# Side-chain swaps in a minibinder for an anti-sigma factor antagonist

The target is an anti-sigma factor antagonist from Streptosporangiales.

Target sequence: MQHEHGLTVTLRPHSAHLHTVLVAGDLDHHTAFRLRAALDEIALAPGAGVVIDLSAMTFCDSTGISILVAAHQRAHEAGAALALAGMERDIVYVFQIMGLDRLLALYDTPEEAIAALRRPREG

Starting minibinder: SPQEMQDAKDTAEIYKIVKRAREAGTPIPELQAELEGKFAGASDYIKQSIKMFVAILEDVAAW

Structure prediction before any mutation:
């Protein structure tokens, strides 16, 4: 079977302060630049939010994890919120092994993440 | 490819080692030394993956 190193990243404004980023396919050392480029297009500021919808992500290696952690750090530094949603259980398990579930806001579905990020952040 | 298959096996072993180290409370420098030693002959992809995992753990204090 051919491994097609393919990744589709779809960036959409959900509201004035909230963007969604749909990631479909393999997030790895061949494809991660596409997610990085899409995230760079989002202007982050206090009160802003980003939901990365990973429900169609089929694979994630260390480069993929690094990009997701870097996205969190960038949002945090800007006073914005970032949430990851919809990861398959095998991939969630990898994050849990690394302890990243304590750092990253993980949600079962993008709808739950969107709802969570619409709440005012407690200062 | 044969290299991709070996990298997948090495990645799975890395996750097992990381899991055991986390459960044992192994300091990150000792985990790094163990991984670098065990995978010294592995591909550049695996070696870079180890550096990246260690950097993530150190930077975000997730350990």
């Amino acid at each position: 079977m051919q491994h097609e190193h393919g990744l589709t990243v779809t960036l959409r404004p959900h509201s004035a302060h909230l963007h969604t980023v749909l990631v479909a396919g393999d997030l790895d050392h061949h494809t991660a630049f596409r997610l990085r480029a899409a995230l760079d297009e989002i202007a982050l500021a206090p009160g802003a939010g980003v939901v990365i919808d990973l429900s169609a992500m089929t694979f994630c290696d260390s480069t993929g994890i690094s990009i997701l952690v870097a996205a969190h750090q960038r949002a945090h530094e800007a006073g914005a919120a970032l949430a990851l949603a919809g990861m398959e259980r095998d991939i969630v398990y990898v994050f849990q092994i690394m302890g990243l579930d304590r750092l990253l806001a993980l949600y079962d579905t993008p709808e739950e993440a969107i709802a969570a990020l619409r709440r005012p952040r407690e200062g | 490819s044969p290299q991709e298959m070996q990298d997948a096996k090495d990645t799975a072993e890395i996750y097992k080692i990381v899991k055991r180290a986390r459960e044992a409370g192994t300091p990150i420098p000792e985990l790094q030394a163990e991984l670098e030693g065990k995978f010294a002959g592995a591909s550049d992809y695996i070696k870079q993956s180890i550096k990246m995992f260690v950097a993530i753990l150190e930077d975000v204090a997730a350990w």

Every structure and binding outcome here is a computed prediction, not a measurement.

## Design 1: Arg22Val

Problem: How is the binder swap Arg22Val predicted to affect binding?

Solution: Predicted binding is essentially unaltered, so the start remains the incumbent, the best design so far. Arg22, in the binder's first helix, lies near the target's similarly charged Arg102. Valine removes that pairing but only grazes target Ile97.

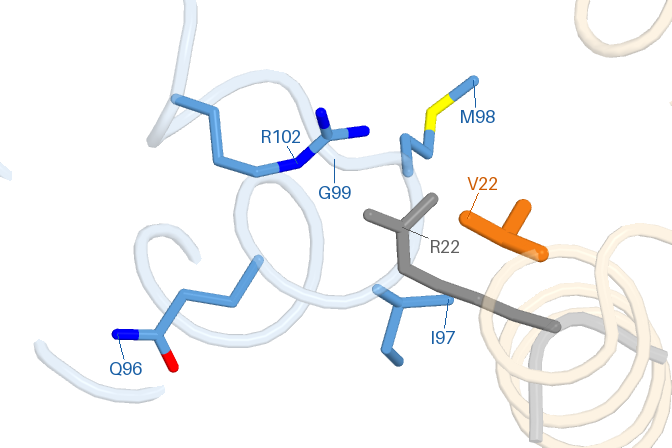
Arg22Val, with the old side chain gray, the new one orange, and target residues, including Ile97 and Arg102, blue. Only one of the repeated predictions is pictured each time, with dashes for its possible hydrogen bonds; the text follows the consensus of the predictions, so the two can differ.

## Design 2: Arg22Pro and Tyr45Leu

Problem: Would Arg22Pro with Tyr45Leu be expected to raise or lower binding?

Solution: Lower it, most likely. In the incumbent, third-helix Tyr45 rests against target His29 and Asp61, hydrogen-bonding to the latter. The variant cannot be placed reliably. Leucine cannot make that bond and proline may disturb the first helix, so either could be responsible.

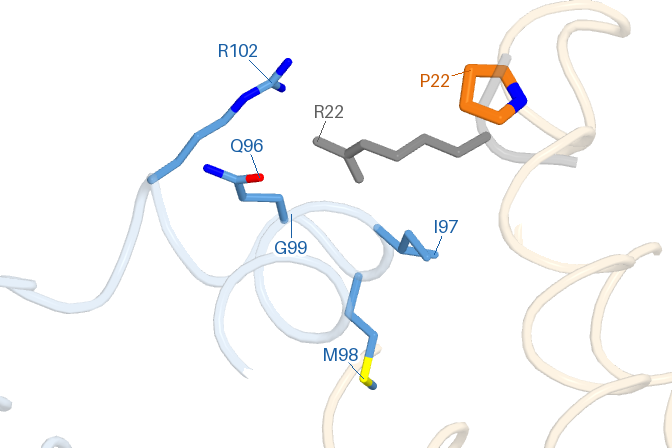
Arg22Pro, overlaid on the earlier pose, near target Ile97 and Arg102.

## Design 3: Tyr15Gly

Problem: Does Tyr15Gly strengthen predicted binding?

Solution: No, predicted binding weakens. Tyr15, in the binder's first helix, touches target Val94, while the glycine variant has no dependable pose. Losing the side chain probably costs both packing and helix stability.

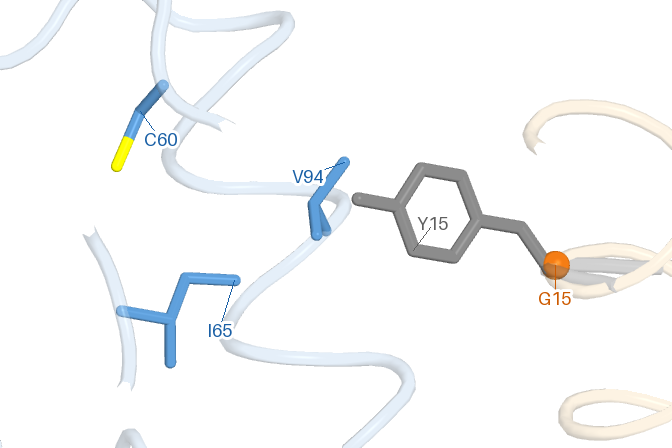
Tyr15Gly, overlaid on the earlier pose, near target Ile65 and Val94.

## Design 4: Tyr45His

Problem: What is the modelled effect of Tyr45His?

Solution: Unfavourable: modelled binding suffers. The new contacts are uncertain, but histidine's shorter side chain may fail to reproduce tyrosine's packing and its hydrogen bond to target Asp61.

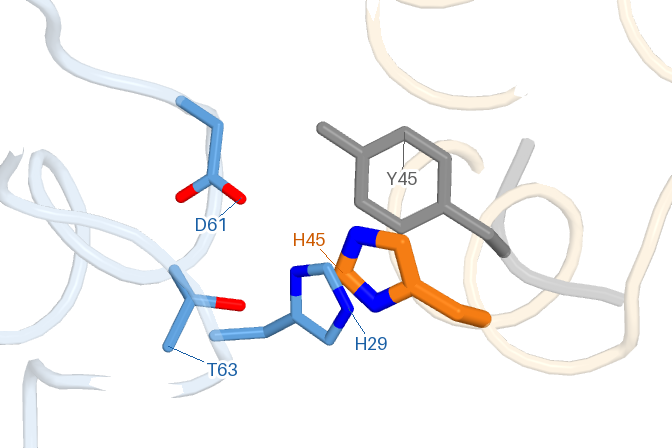
Tyr45His beside target His29, Asp61 and Thr63.

## Design 5: Arg22Val and Val60His

Problem: Should Arg22Val with Val60His raise or lower predicted binding?

Solution: Lower it, most likely. The binder's third-helix Val60 nestles against target Leu100 and Leu103, and the variant yields no trustworthy pose. Since Arg22Val alone is neutral, the likely cause is putting a larger, polar histidine against this greasy patch.

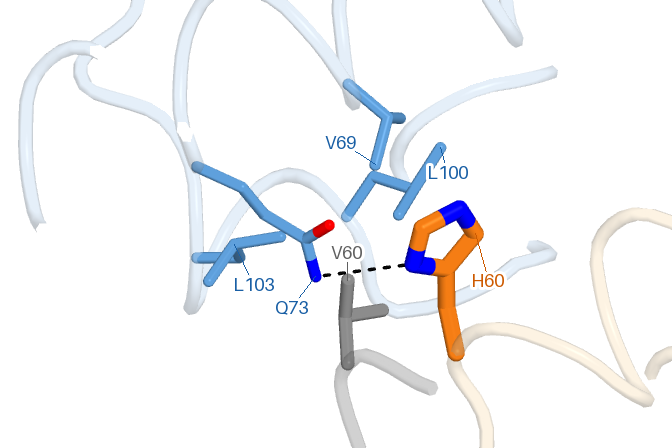
Val60His beside target Leu100 and Leu103.

## Design 6: Met52Asn

Problem: Does Met52Asn give stronger computed binding than the incumbent?

Solution: Yes, computed binding is far stronger, and this becomes the incumbent. In the binder's third helix, Met52 lies across target Ser62, Thr63 and Ser66. Asparagine still touches Ser62 and hydrogen-bonds to both it and Thr63. A compact amide appears to suit these hydroxyl-bearing residues better than a long nonpolar chain. Elsewhere, binder Arg22 gains contact with target Met98, and binder Trp63 with target Gln73 and Leu103.

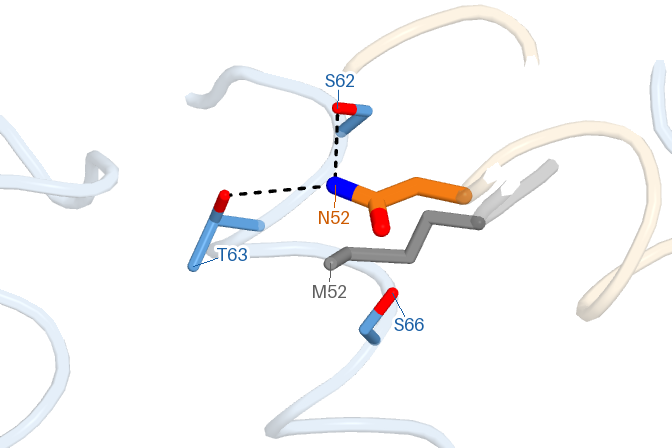
Met52Asn beside target Ser62, Thr63 and Ser66.

## Design 7: Tyr15Leu and Val18Ile

Problem: How do Tyr15Leu and Val18Ile together affect predicted binding?

Solution: Favourably: predicted binding improves, and both first-helix swaps carry forward. Leucine keeps tyrosine's contact with target Val94 and adds Ile97. Isoleucine keeps valine's contact with target Ile97 and adds Met98. Fuller coverage of this hydrophobic patch plausibly explains the gain, though neither swap is tested alone.

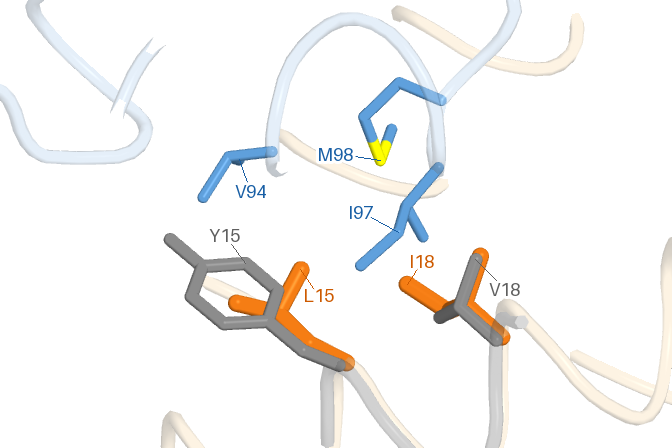
Tyr15Leu and Val18Ile beside target Val94, Ile97 and Met98.

## Design 8: Arg22Trp and Ile56Thr

Problem: Would Arg22Trp with Ile56Thr be expected to raise or lower binding?

Solution: Lower it, most likely. Binder Arg22 now hydrogen-bonds to the backbone of target Ile97 and leans on Met98, whereas tryptophan merely brushes Ile97 and Gly99. In the third helix, Ile56 meets target Ile65, Met98 and Leu100, and the smaller, more polar threonine loses Ile65. Other replacements of Arg22 can be harmless, which casts suspicion on threonine without clearing tryptophan.

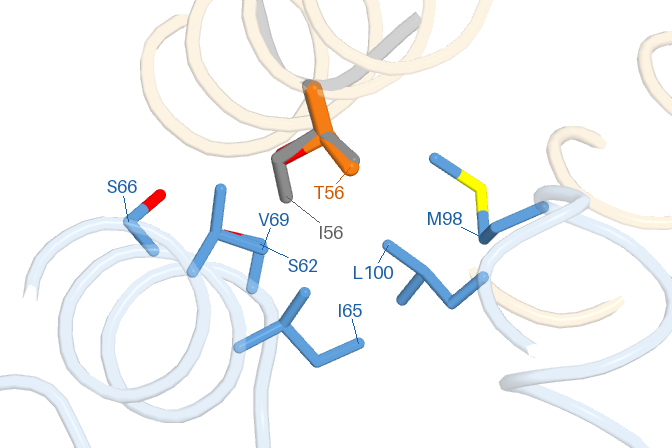
Ile56Thr among target Ile65, Met98 and Leu100.

## Design 9: Tyr45Glu

Problem: Does Tyr45Glu bring stronger modelled binding?

Solution: No, modelled binding weakens. Glutamate touches and hydrogen-bonds to target His29 but gives up tyrosine's contacts with Asp61. A negative charge is probably unwelcome beside that aspartate.

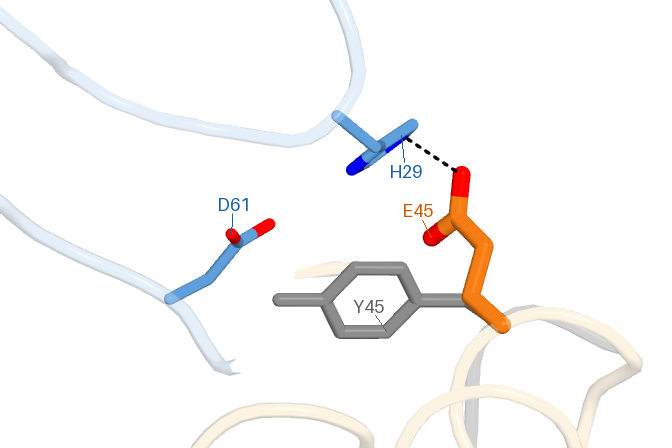
Tyr45Glu beside target His29 and Asp61.

## Design 10: Phe53Tyr, Asp59Ile and Trp63Asn

Problem: What do Phe53Tyr, Asp59Ile and Trp63Asn do to predicted binding?

Solution: Predicted binding improves, and all three join the incumbent. In the binder's third helix, Tyr53 retains phenylalanine's contacts with target Ser62 and Met98, while Ile59 trades aspartate's hydrogen bond to target Gln73 for packing against Val69 and Gln73. At the binder's tail, Asn63 keeps target Leu103 but loses tryptophan's contacts with Val69, His72 and Gln73. Isoleucine's nonpolar packing may help, but the swaps' contributions cannot be separated.

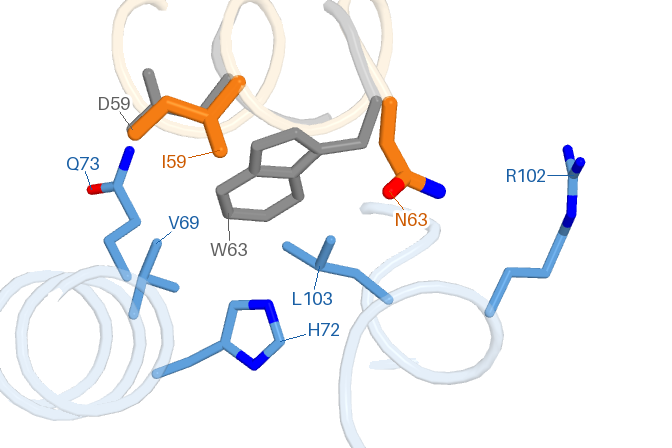
Trp63Asn and Asp59Ile near target Val69, His72, Gln73 and Leu103.

## Design 11: Arg22Lys

Problem: Should Arg22Lys raise or lower computed binding?

Solution: Neither; computed binding stays about level, and the incumbent stands. Arginine's hydrogen bond to the target backbone at Ile97 gives way to one from lysine at Met98, apparently an even trade.

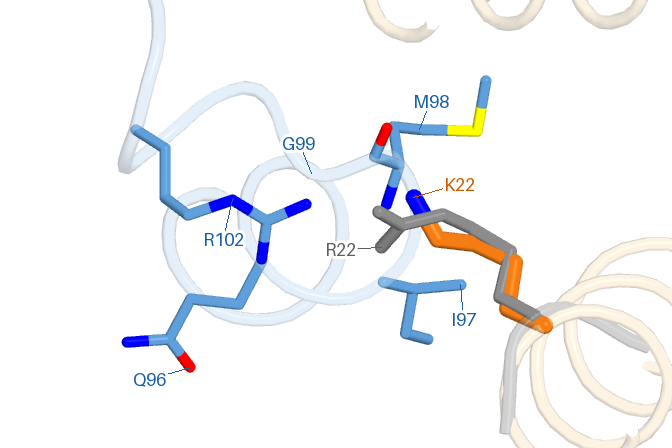
Arg22Lys beside target Ile97 and Met98.

## Design 12: Tyr53Ser, Ile56Lys and Asn63Met

Problem: Do Tyr53Ser, Ile56Lys and Asn63Met strengthen predicted binding?

Solution: No, predicted binding weakens sharply. With no reliable pose, the cause is uncertain. Serine removes a ring that touches target Ser62 and Met98, and lysine brings charge to the target's nonpolar Ile65, Met98 and Leu100. Both could hurt, while methionine's effect near target Leu103 is unknown.

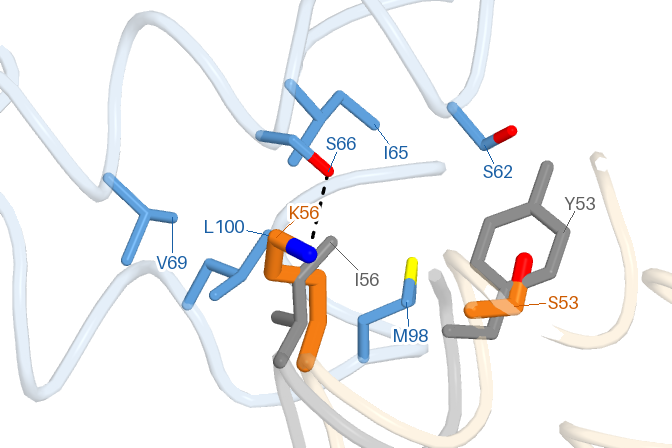
Ile56Lys and Tyr53Ser near target Ser62, Ile65, Met98 and Leu100.

## Design 13: Arg22Leu

Problem: What is the computed effect of Arg22Leu?

Solution: Neutral: computed binding barely moves, and the incumbent stays. Leucine only skims target Ile97, giving up arginine's backbone hydrogen bond and its contact with target Met98. Those interactions therefore seem dispensable.

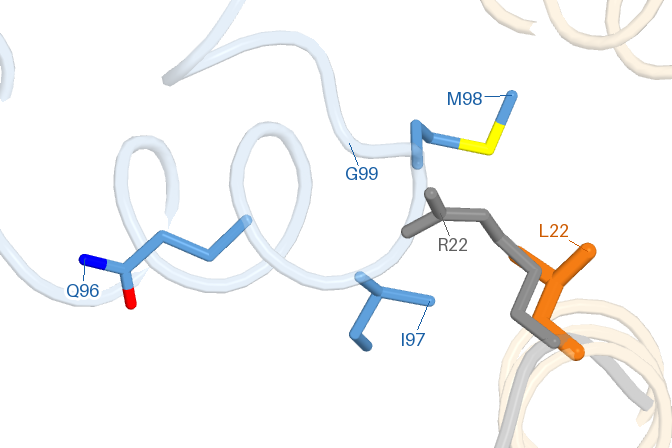
Arg22Leu near target Ile97 and Met98.

## Design 14: Leu57Pro

Problem: Would Leu57Pro be expected to raise or lower binding?

Solution: The prediction is a steep drop. Binder Leu57 touches target Met98, whereas proline makes no lasting contact. Binder Ile18, Lys19 and Ile56 also lose touch with target Ile97, Tyr93 and Ile65, respectively. Proline lacks the backbone hydrogen that helices rely on, so it probably distorts the third helix.

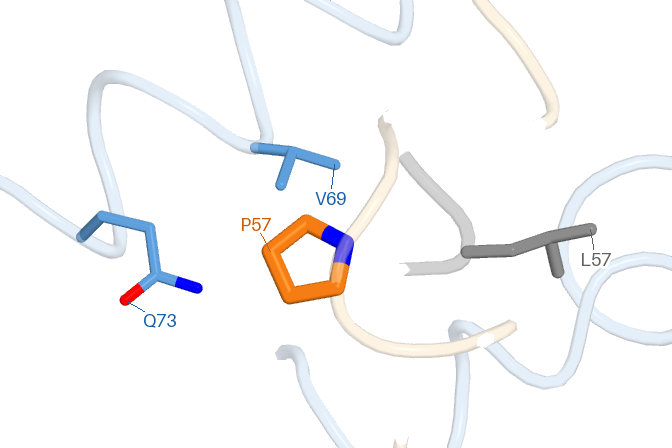
Leu57Pro, with the old binder overlaid on the new pose and target Val69 and Gln73 drawn.

## Design 15: Leu57Gln

Problem: Does Leu57Gln bring stronger predicted binding?

Solution: No; predicted binding roughly matches the incumbent, which is kept. Glutamine replaces leucine's packing against target Met98 with a hydrogen bond to its backbone. Binder Ile18 and Lys19 lose the same contacts as with proline, suggesting that those losses alone do not explain proline's penalty.

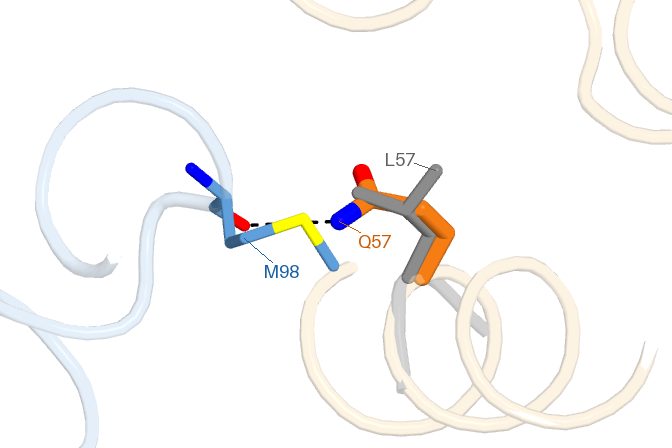
Leu57Gln beside target Met98.

## Design 16: Ala12Ile and Ser49Thr

Problem: How do Ala12Ile and Ser49Thr affect modelled binding?

Solution: Modelled binding is about the same, and neither swap is kept. First-helix position 12 makes no consistent target contact with either side chain. At third-helix position 49, threonine exchanges serine's hydrogen bond to target Ser62 for packing, which may compensate.

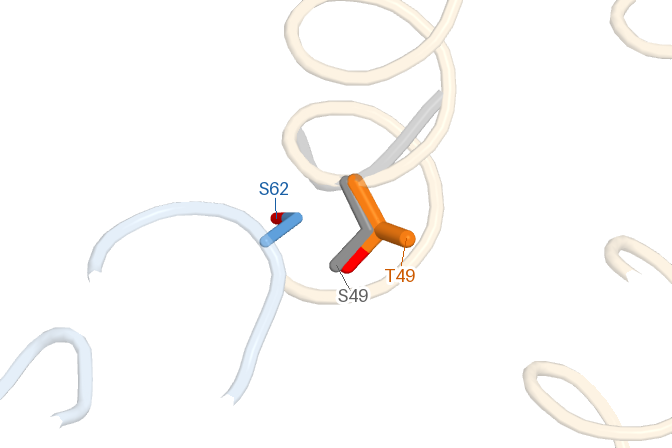
Ser49Thr beside target Ser62.

## The final design

Design 10 is the overall best, with a confidently modelled interface and far better predicted binding than the start. It carries Tyr15Leu, Val18Ile, Met52Asn, Phe53Tyr, Asp59Ile and Trp63Asn.

Final sequence: SPQEMQDAKDTAEILKIIKRAREAGTPIPELQAELEGKFAGASDYIKQSIKNYVAILEIVAAN

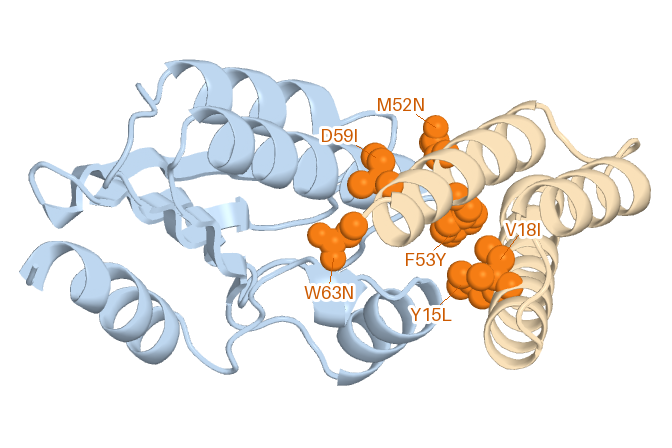
The final complex, with the target pale blue, the binder pale orange, and side chains that differ from the start as orange spheres.

## What this target wants from a binder

On the target's polar patch, the predictions favour well-matched hydrogen bonds. Binder Asn52, facing target Ser62 and Thr63, gives the clearest single gain. Binder Tyr45, against the target's loop residues His29 and Asp61, outranks every replacement tried.

On the hydrophobic surface, they favour nonpolar and aromatic packing. Binder Leu15 and Ile18 cover target Val94, Ile97 and Met98, while binder Tyr53, Ile56, Ile59 and Val60 cover target Ile65, Val69, Met98 and Leu100. Most of this evidence comes from combined swaps.

Binder position 22 is forgiving, accepting valine, lysine or leucine, and position 57 accepts glutamine. The predictions argue against glycine at 15, histidine or glutamate at 45, proline at 57 and, less directly, polar or charged side chains at 56 and 60.